A binder for this bacterial four helix bundle protein has to cover a helical surface where acidic and basic side chains lie close to exposed hydrophobic ones, and burying a charge without a partner costs energy. The binder here is a nanobody, numbered sequentially like the target and not by an antibody scheme. All structures and outcomes are computed predictions, not measurements.

Target: MKINKLEDIEAWQRARKLVQEIYRITARDGFSKDFGLRDQIRRAAVSIMSSIAEGFGRRSNREFANFLNYSHGSTAEVQSHFYVALDQSYIEKKTFNSLYKQCDEISRMVLSLSKYLRKK

Starting nanobody: QVQLQESGGGLVQAGGSLRLSCAASGNIDDLEFMGWYRQAPGKEREFVAAIFDDGDATYADSVKGRFTISRDNAKNTVYLQMNSLKPEDTAVYYCASLLTGYWGQGTQVTVSS

Co-folded model of the target and the binder:
């Protein structure tokens, strides 16, 4: 594996972009006033990034793989929150589909990397 | 260590097509998530397309509908079919093993107006 720093991890870069978008949409209109849901989805989204970063810092392949699994769990939590946002009409269906797919891609990446690390 | 070798770049007129190839060799630890990035002079490297080992693909908005990523797992090779090329597609195109951080040397694509 030729990953020398946190920023080299593609899943982390994708998660960073997802977090940026979540902060943007949760700062608007009615979504910004539902600070319970806003805070929960922001916290879960940031946890995607932070779990990858913490796992990378552990220097054990087993520990890194474990934290990547936590990141996958946080990604699923964000997807669950997107359903609530959709049902409250805080986001459009088009936005929901795009964000949900981005989460699926991140989830696949962290699980695939976790599997790679466990083979080592 | 994995080695990634791009080929198929060159000079093409606007509206034309090119097909890039990326052959993986050596100690191929994981080719599960492969992709293409590009870098134009004076610009940051940008994502173009990526493909999982089952063929599920993702594209940058700027290339959707014009570029197609594909792979031949038996040959450990990834392809980028580039149609309807524009001058703004001019860049060095890099192949990468995106999970493990291995990159090729790059191949130049130049689209003349």
């Amino acid at each position: 594996m030729k990953i020398n720093k946190l920023e080299d991890i593609e899943a982390w870069q994708r998660a960073r972009k997802l977090v940026q978008e979540i902060y943007r949409i949760t700062a608007r209109d009615g979504f910004s006033k539902d600070f319970g849901l806003r805070d929960q989805i922001r916290r879960a989204a940031v946890s995607i990034m932070s779990s990858i970063a913490e796992g990378f810092g552990r220097r054990s392949n087993r520990e890194f793989a474990n934290f990547l699994n936590y990141s996958h769990g946080s990604t699923a939590e964000v997807q669950s929150h997107f359903y609530v946002a959709l049902d409250q009409s805080y986001i459009e269906k088009k936005t929901f589909n795009s964000l949900y797919k981005q989460c699926d891609e991140i989830s696949r990446m962290v699980l695939s990397l976790s599997k790679y690390l466990r083979k080592k | 260590q994995v080695q990634l070798q791009e080929s198929g770049g060159g000079l093409v007129q606007a509206g034309g097509s090119l097909r890039l190839s990326c052959a993986a060799s050596g100690n191929i630890d994981d080719l599960e998530f492969m992709g293409w990035y590009r870098q134009a002079p004076g610009k940051e490297r940008e994502f173009v397309a990526a493909i999982f080992d089952d063929g599920d693909a993702t594209y940058a908005d700027s290339v959707k509908g014009r570029f197609t990523i594909s792979r031949d797992n038996a040959k450990n090779t990834v392809y980028l079919q580039m149609n309807s090329l524009k001058p703004e597609d001019t860049a060095v195109y890099y192949c990468a093993s995106l999970l493990t951080g291995y990159w090729g040397q790059g191949t130049q694509v130049t689209v003349s107006s």

Each variant is made from the parent, meaning the best design so far, and its edits carry forward only if it becomes the new parent.

With F52Q in CDR2, the predicted hold on the target is far looser than the parent's. F52 lies against target R108 and M109, whereas the glutamine variant cannot be placed reliably. A flexible amide probably replaces the ring's broad nonpolar face poorly.

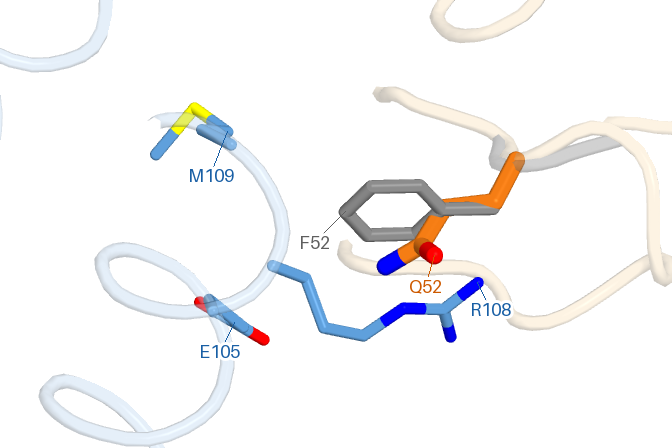
F52Q overlaid on the parent's pose near target E105, R108 and M109, with the old side chain gray, the new one orange and target residues blue. Throughout, dashed lines are the polar contacts of just the one model drawn; a bond that most other predictions lack is treated as absent in the text.

The modelled grip of the A50W variant, also edited in CDR2, neither tightens nor loosens appreciably. A50 only grazes target R14, while tryptophan reaches E10, R14, E105 and M109. There is room here, but covering charged groups may cost what the added packing gains.

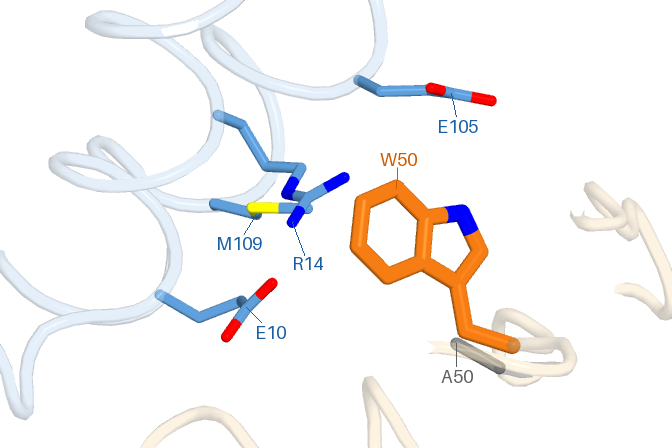
A50W with target E10, R14, E105 and M109.

The affinity predicted for T100M in CDR3 trails the parent's. T100 rests against target M1 and Y116 and forms a backbone-to-backbone hydrogen bond with K2. Methionine keeps all of this and adds L113, so the contacts do not explain the loss.

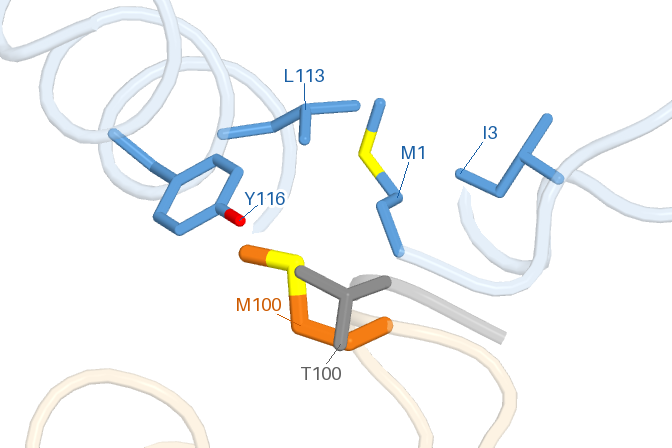
T100M with target M1, I3, L113 and Y116.

Judged against the parent, the T100F variant's computed hold is looser. The ring likewise keeps the old contacts and reaches target L113, while binder L98 loses touch with target E10. Taken with methionine, this suggests that extra bulk sits awkwardly in this part of CDR3.

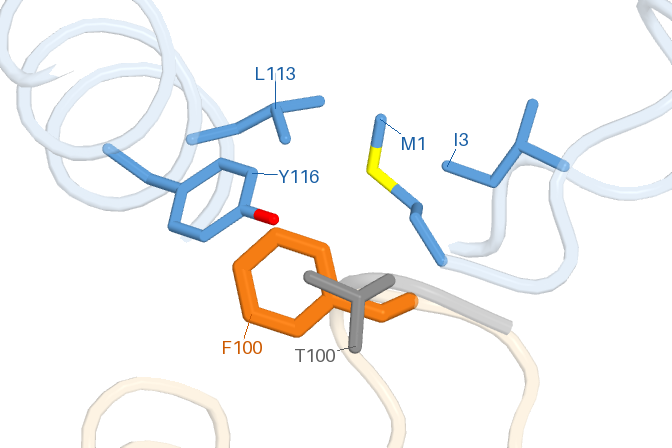
T100F with target M1, I3, L113 and Y116.

With D54I in CDR2, the predicted grip loosens sharply. D54 forms a salt bridge with target R108, and the isoleucine variant has no dependable placement. A hydrocarbon side chain cannot answer the arginine's charge, which is the likely trouble.

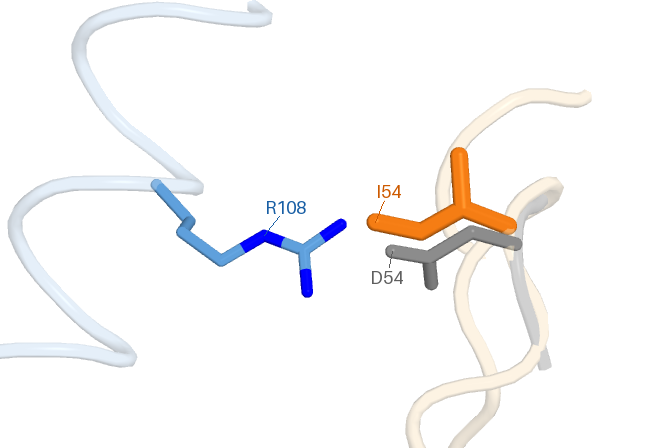
D54I overlaid on the parent's pose beside target R108.

The expected affinity of T58S in CDR2 exceeds the parent's. Threonine hydrogen bonds to target E105 and presses against it, while serine, a methyl group smaller, merely brushes E105 and R14. These lighter contacts leave the gain unexplained. This variant becomes the parent.

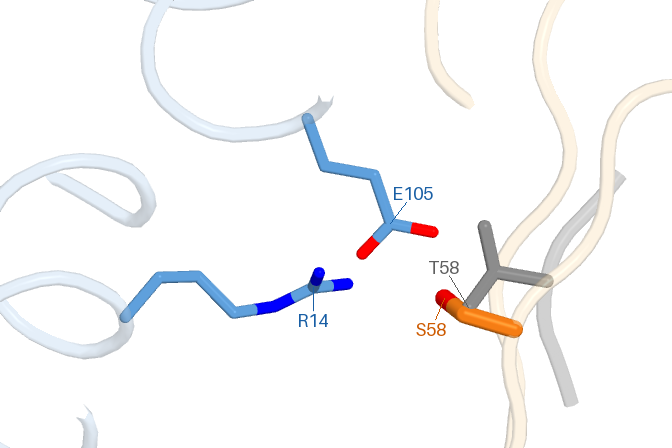
T58S with target R14 and E105.

F33E in CDR1 leaves the modelled hold far looser. In the parent, F33 lies against target R14 and M109; with glutamate, no convincing complex emerges. Although R14 could offer a countercharge, the position appears to need a nonpolar surface against the methionine.

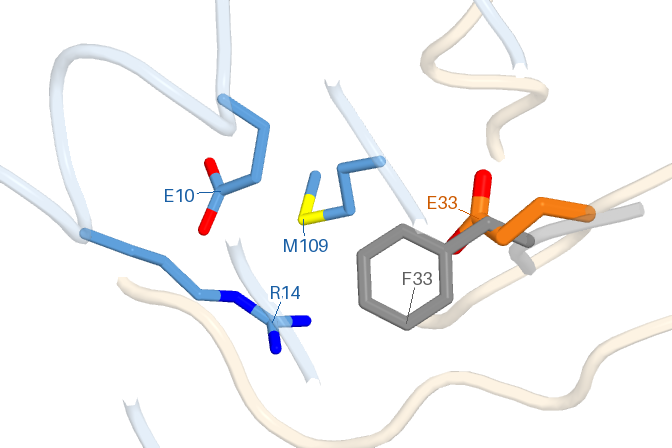
F33E with target E10, R14 and M109.

When D30L, E32I, D56R and L99R are combined across the three CDRs, the predicted grip loosens greatly. In the parent, D30 touches target Y116, E32 hydrogen bonds to S112, D56 pairs with K101, and L99 covers M109 and S112. The variant cannot be positioned with any certainty. Reversing a charge near lysine and putting arginine on a hydrophobic patch are both plausible costs, but neither is isolated.

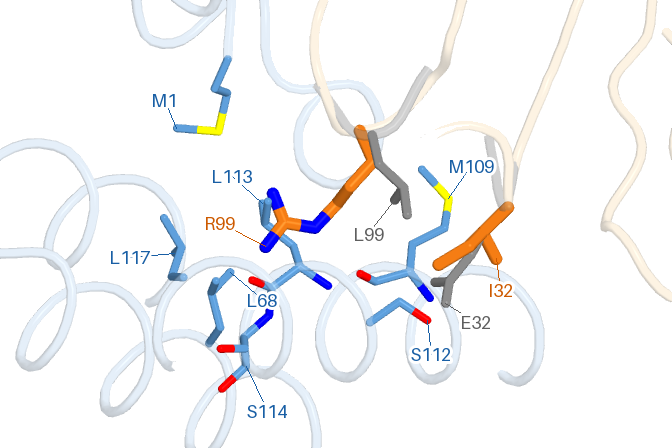
L99R and E32I overlaid on the parent's pose, near target residues including M1, M109, S112 and L113.

The computed affinity conferred by L99I in CDR3 exceeds that of the parent. Isoleucine keeps leucine's contacts with target M109 and S112 and adds L113, so its branching may fit the helix better. Elsewhere, binder E32 gains a salt bridge with target K115, while binder Y37 and F47 lose packing against E10 and R14, and binder D53 loses a salt bridge with R108. The variant becomes the parent, carrying S58 and I99.

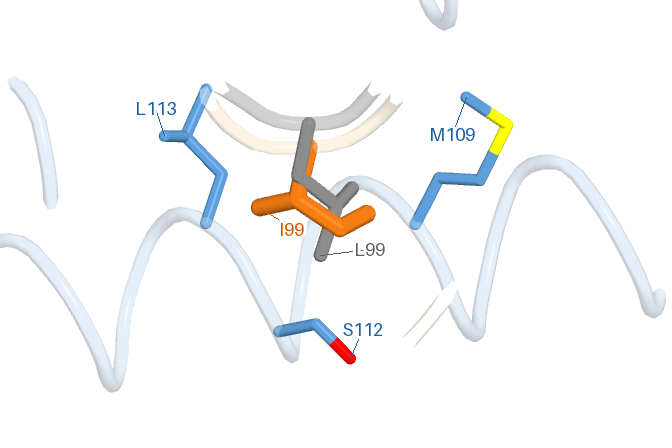
L99I with target M109, S112 and L113.

With D29Q in CDR1 and A50P, F52L and D54E in CDR2, the predicted hold is far looser. The nanobody sits differently: position 50 moves from target R14 to S112, and position 52 from E105 and R108 to Y116. D29's hydrogen bond to target Y116 and D54's salt bridge with R108 vanish, and neither replacement finds a lasting partner. No one edit can be blamed.

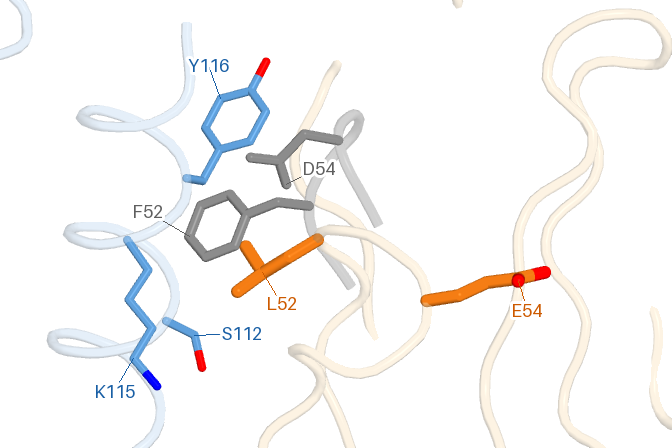
F52L and D54E, with the parent overlaid on the new pose, near target S112, K115 and Y116.

The modelled grip of the E32D variant, edited in CDR1, stays about the same. The shorter acid keeps the hydrogen bond to target S112 but gives up the salt bridge with K115, which suggests that this bridge adds little.

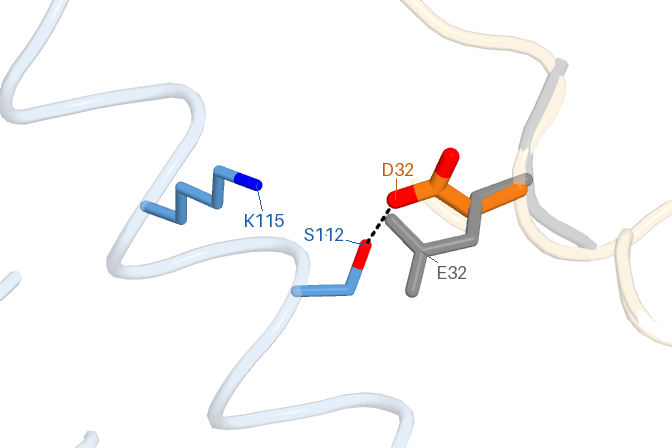
E32D with target S112 and K115.

The affinity expected from D30E, E32D, S58T and I99V together trails the parent's. E30 adds a hydrogen bond to target Y116, D32 loses K115, and T58 adds packing to its bond with E105. V99 keeps target S112 and L113 but falls short of M109, and binder L98 loses E10. Undoing the serine edit and shortening I99 are reasonable suspects, though their effects cannot be separated.

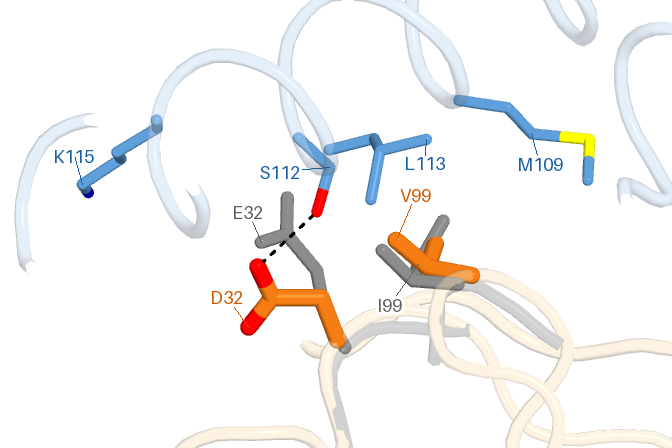
I99V and E32D with target M109, S112, L113 and K115.

Combining D30S, D53Y, D56G and Y102S makes the computed hold far looser. Where D53 skims target R108, Y53 meets L111, S112 and K115. However, G56 forfeits salt bridges with target K101 and R108, S30 scarcely reaches Y116, and S102 loses the tyrosine's contacts with M1 and K2. Other contacts rearrange too, and the losses together seem to outweigh the new packing.

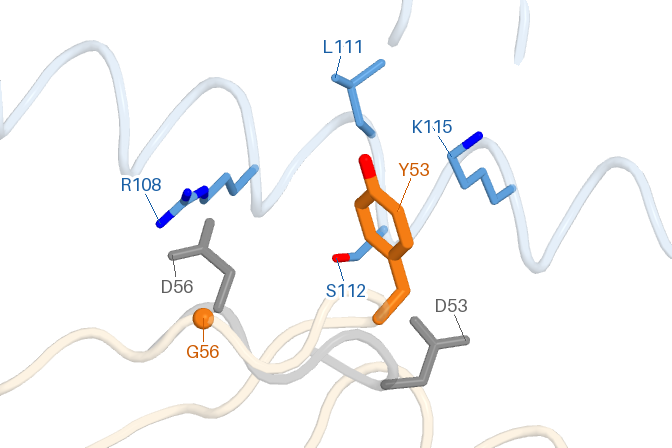
D53Y and D56G, with the parent overlaid on the new pose, near target R108, L111, S112 and K115.

With A50G, the predicted grip loosens. Alanine's faint contact with target R14 disappears, as do binder S58's hydrogen bond to E105 and binder L98's contact with E10. Glycine may make the strand more flexible and so unsettle nearby side chains.

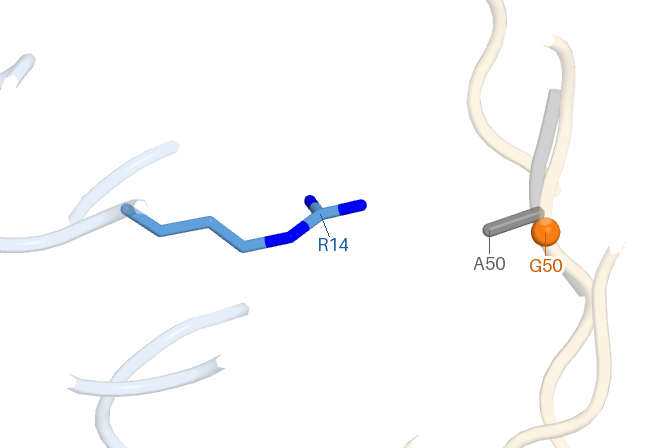
A50G beside target R14.

The modelled affinity of D30E in CDR1 roughly equals the parent's. Either acid leans against target Y116, and the added methylene brings no new partner.

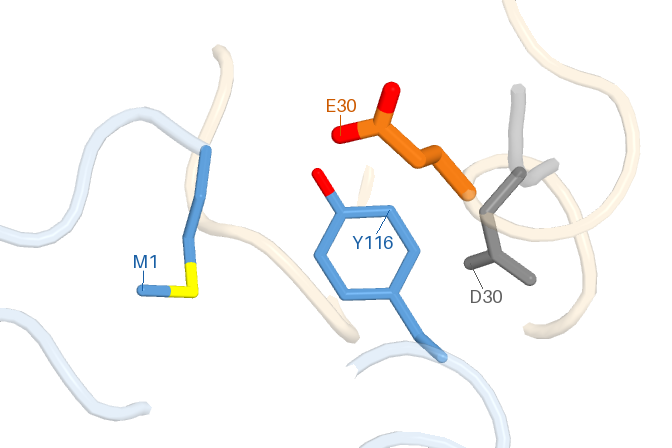
D30E with target M1 and Y116.

Against the parent, the D54T variant's predicted hold is far looser. The salt bridge with target R108 becomes a hydrogen bond. Nearby, target K101 loses its salt bridge with binder D56 and gains a backbone hydrogen bond with binder A57. Alongside D54I, this suggests that position 54 needs negative charge and that polarity alone is insufficient.

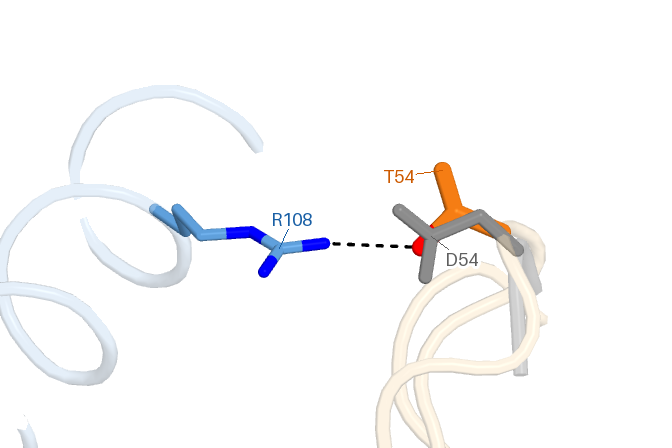
D54T beside target R108.

With D30E, E32D, A50Q and A57T together, the computed grip tightens. Q50 hydrogen bonds to target R14 and E105, where alanine hardly reaches R14. E30 bonds to target Y116 and the M1 backbone, D32 keeps S112 but loses K115, and T57 drops a faint contact with K101. Binder F33 shifts from target R14 toward R108 and S112, and Y37 regains packing against E10, while binder D56 loses K101 and L98 loses E10. An amide both donates and accepts hydrogen bonds, so Q50 plausibly suits its oppositely charged neighbors. D30E and E32D each change little alone, but Q50 is not isolated and the gain belongs to the set. This variant becomes the parent.

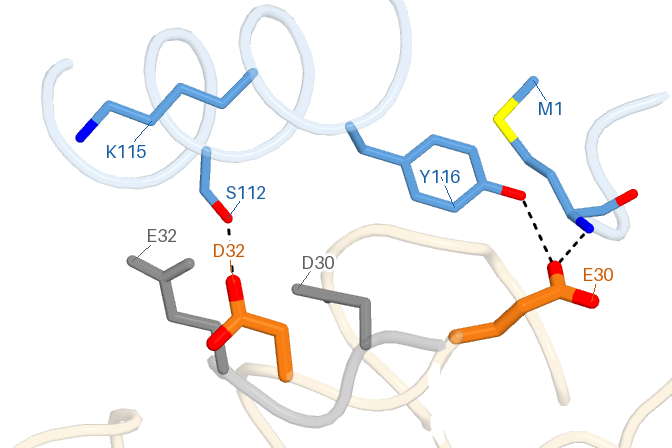
D30E and E32D with target M1, S112, K115 and Y116.

The affinity predicted for T100G trails the parent's by a wide margin. The backbone hydrogen bond with target K2 survives, but the packing against M1 and Y116 is gone. Since larger residues also fare worse, threonine probably supplies about the right bulk while restraining the loop.

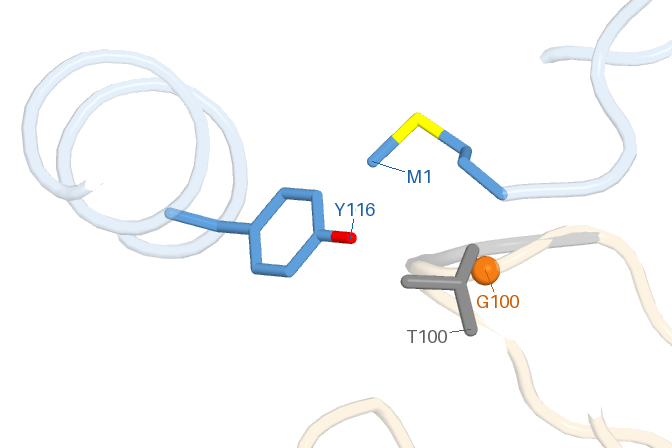
T100G with target M1 and Y116.

The best design overall carries D30E, E32D, A50Q, A57T, T58S and L99I. It is predicted to bind far better than the starting nanobody, and its interface is modelled with confidence.

Final nanobody: QVQLQESGGGLVQAGGSLRLSCAASGNIDELDFMGWYRQAPGKEREFVAQIFDDGDTSYADSVKGRFTISRDNAKNTVYLQMNSLKPEDTAVYYCASLITGYWGQGTQVTVSS

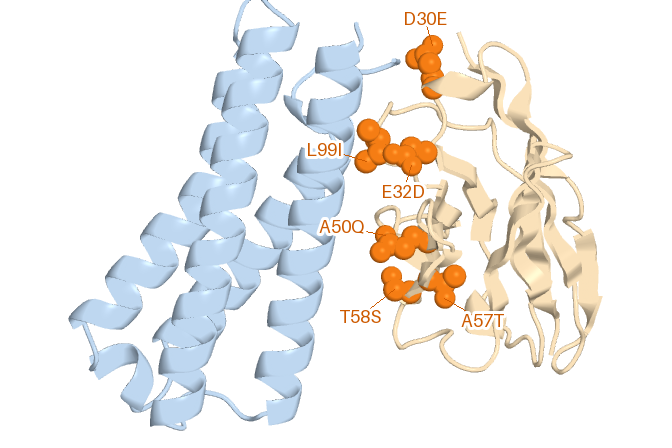
The whole final complex, with the target pale blue, the binder pale orange and side chains that differ from the start as orange spheres.

The predictions favor a nonpolar center surrounded by well-matched polar groups. In the center, aromatic binder residues F33 and F52 cover the target helix around R108 and M109, and isoleucine is preferred to leucine at 99, against target M109, S112 and L113. Target R108 calls for an acid at binder position 54, with D56 pairing alongside. At the target's N terminus, compact T100 fits against M1 and Y116 and bonds to the K2 backbone, accompanied by binder Y102.

Around target E10, R14 and E105, the favored design offers hydrogen-bonding side chains: S58, Q50 and framework Y37, with F47 lying against R14. Of these, only the serine is supported by an isolated edit. Either acid serves at binder positions 30 and 32. The predictions argue against trading the central rings for polar residues, neutralizing D54, placing glycine at 50 or 100, and enlarging T100. Added contact alone is a poor guide to predicted affinity on this surface.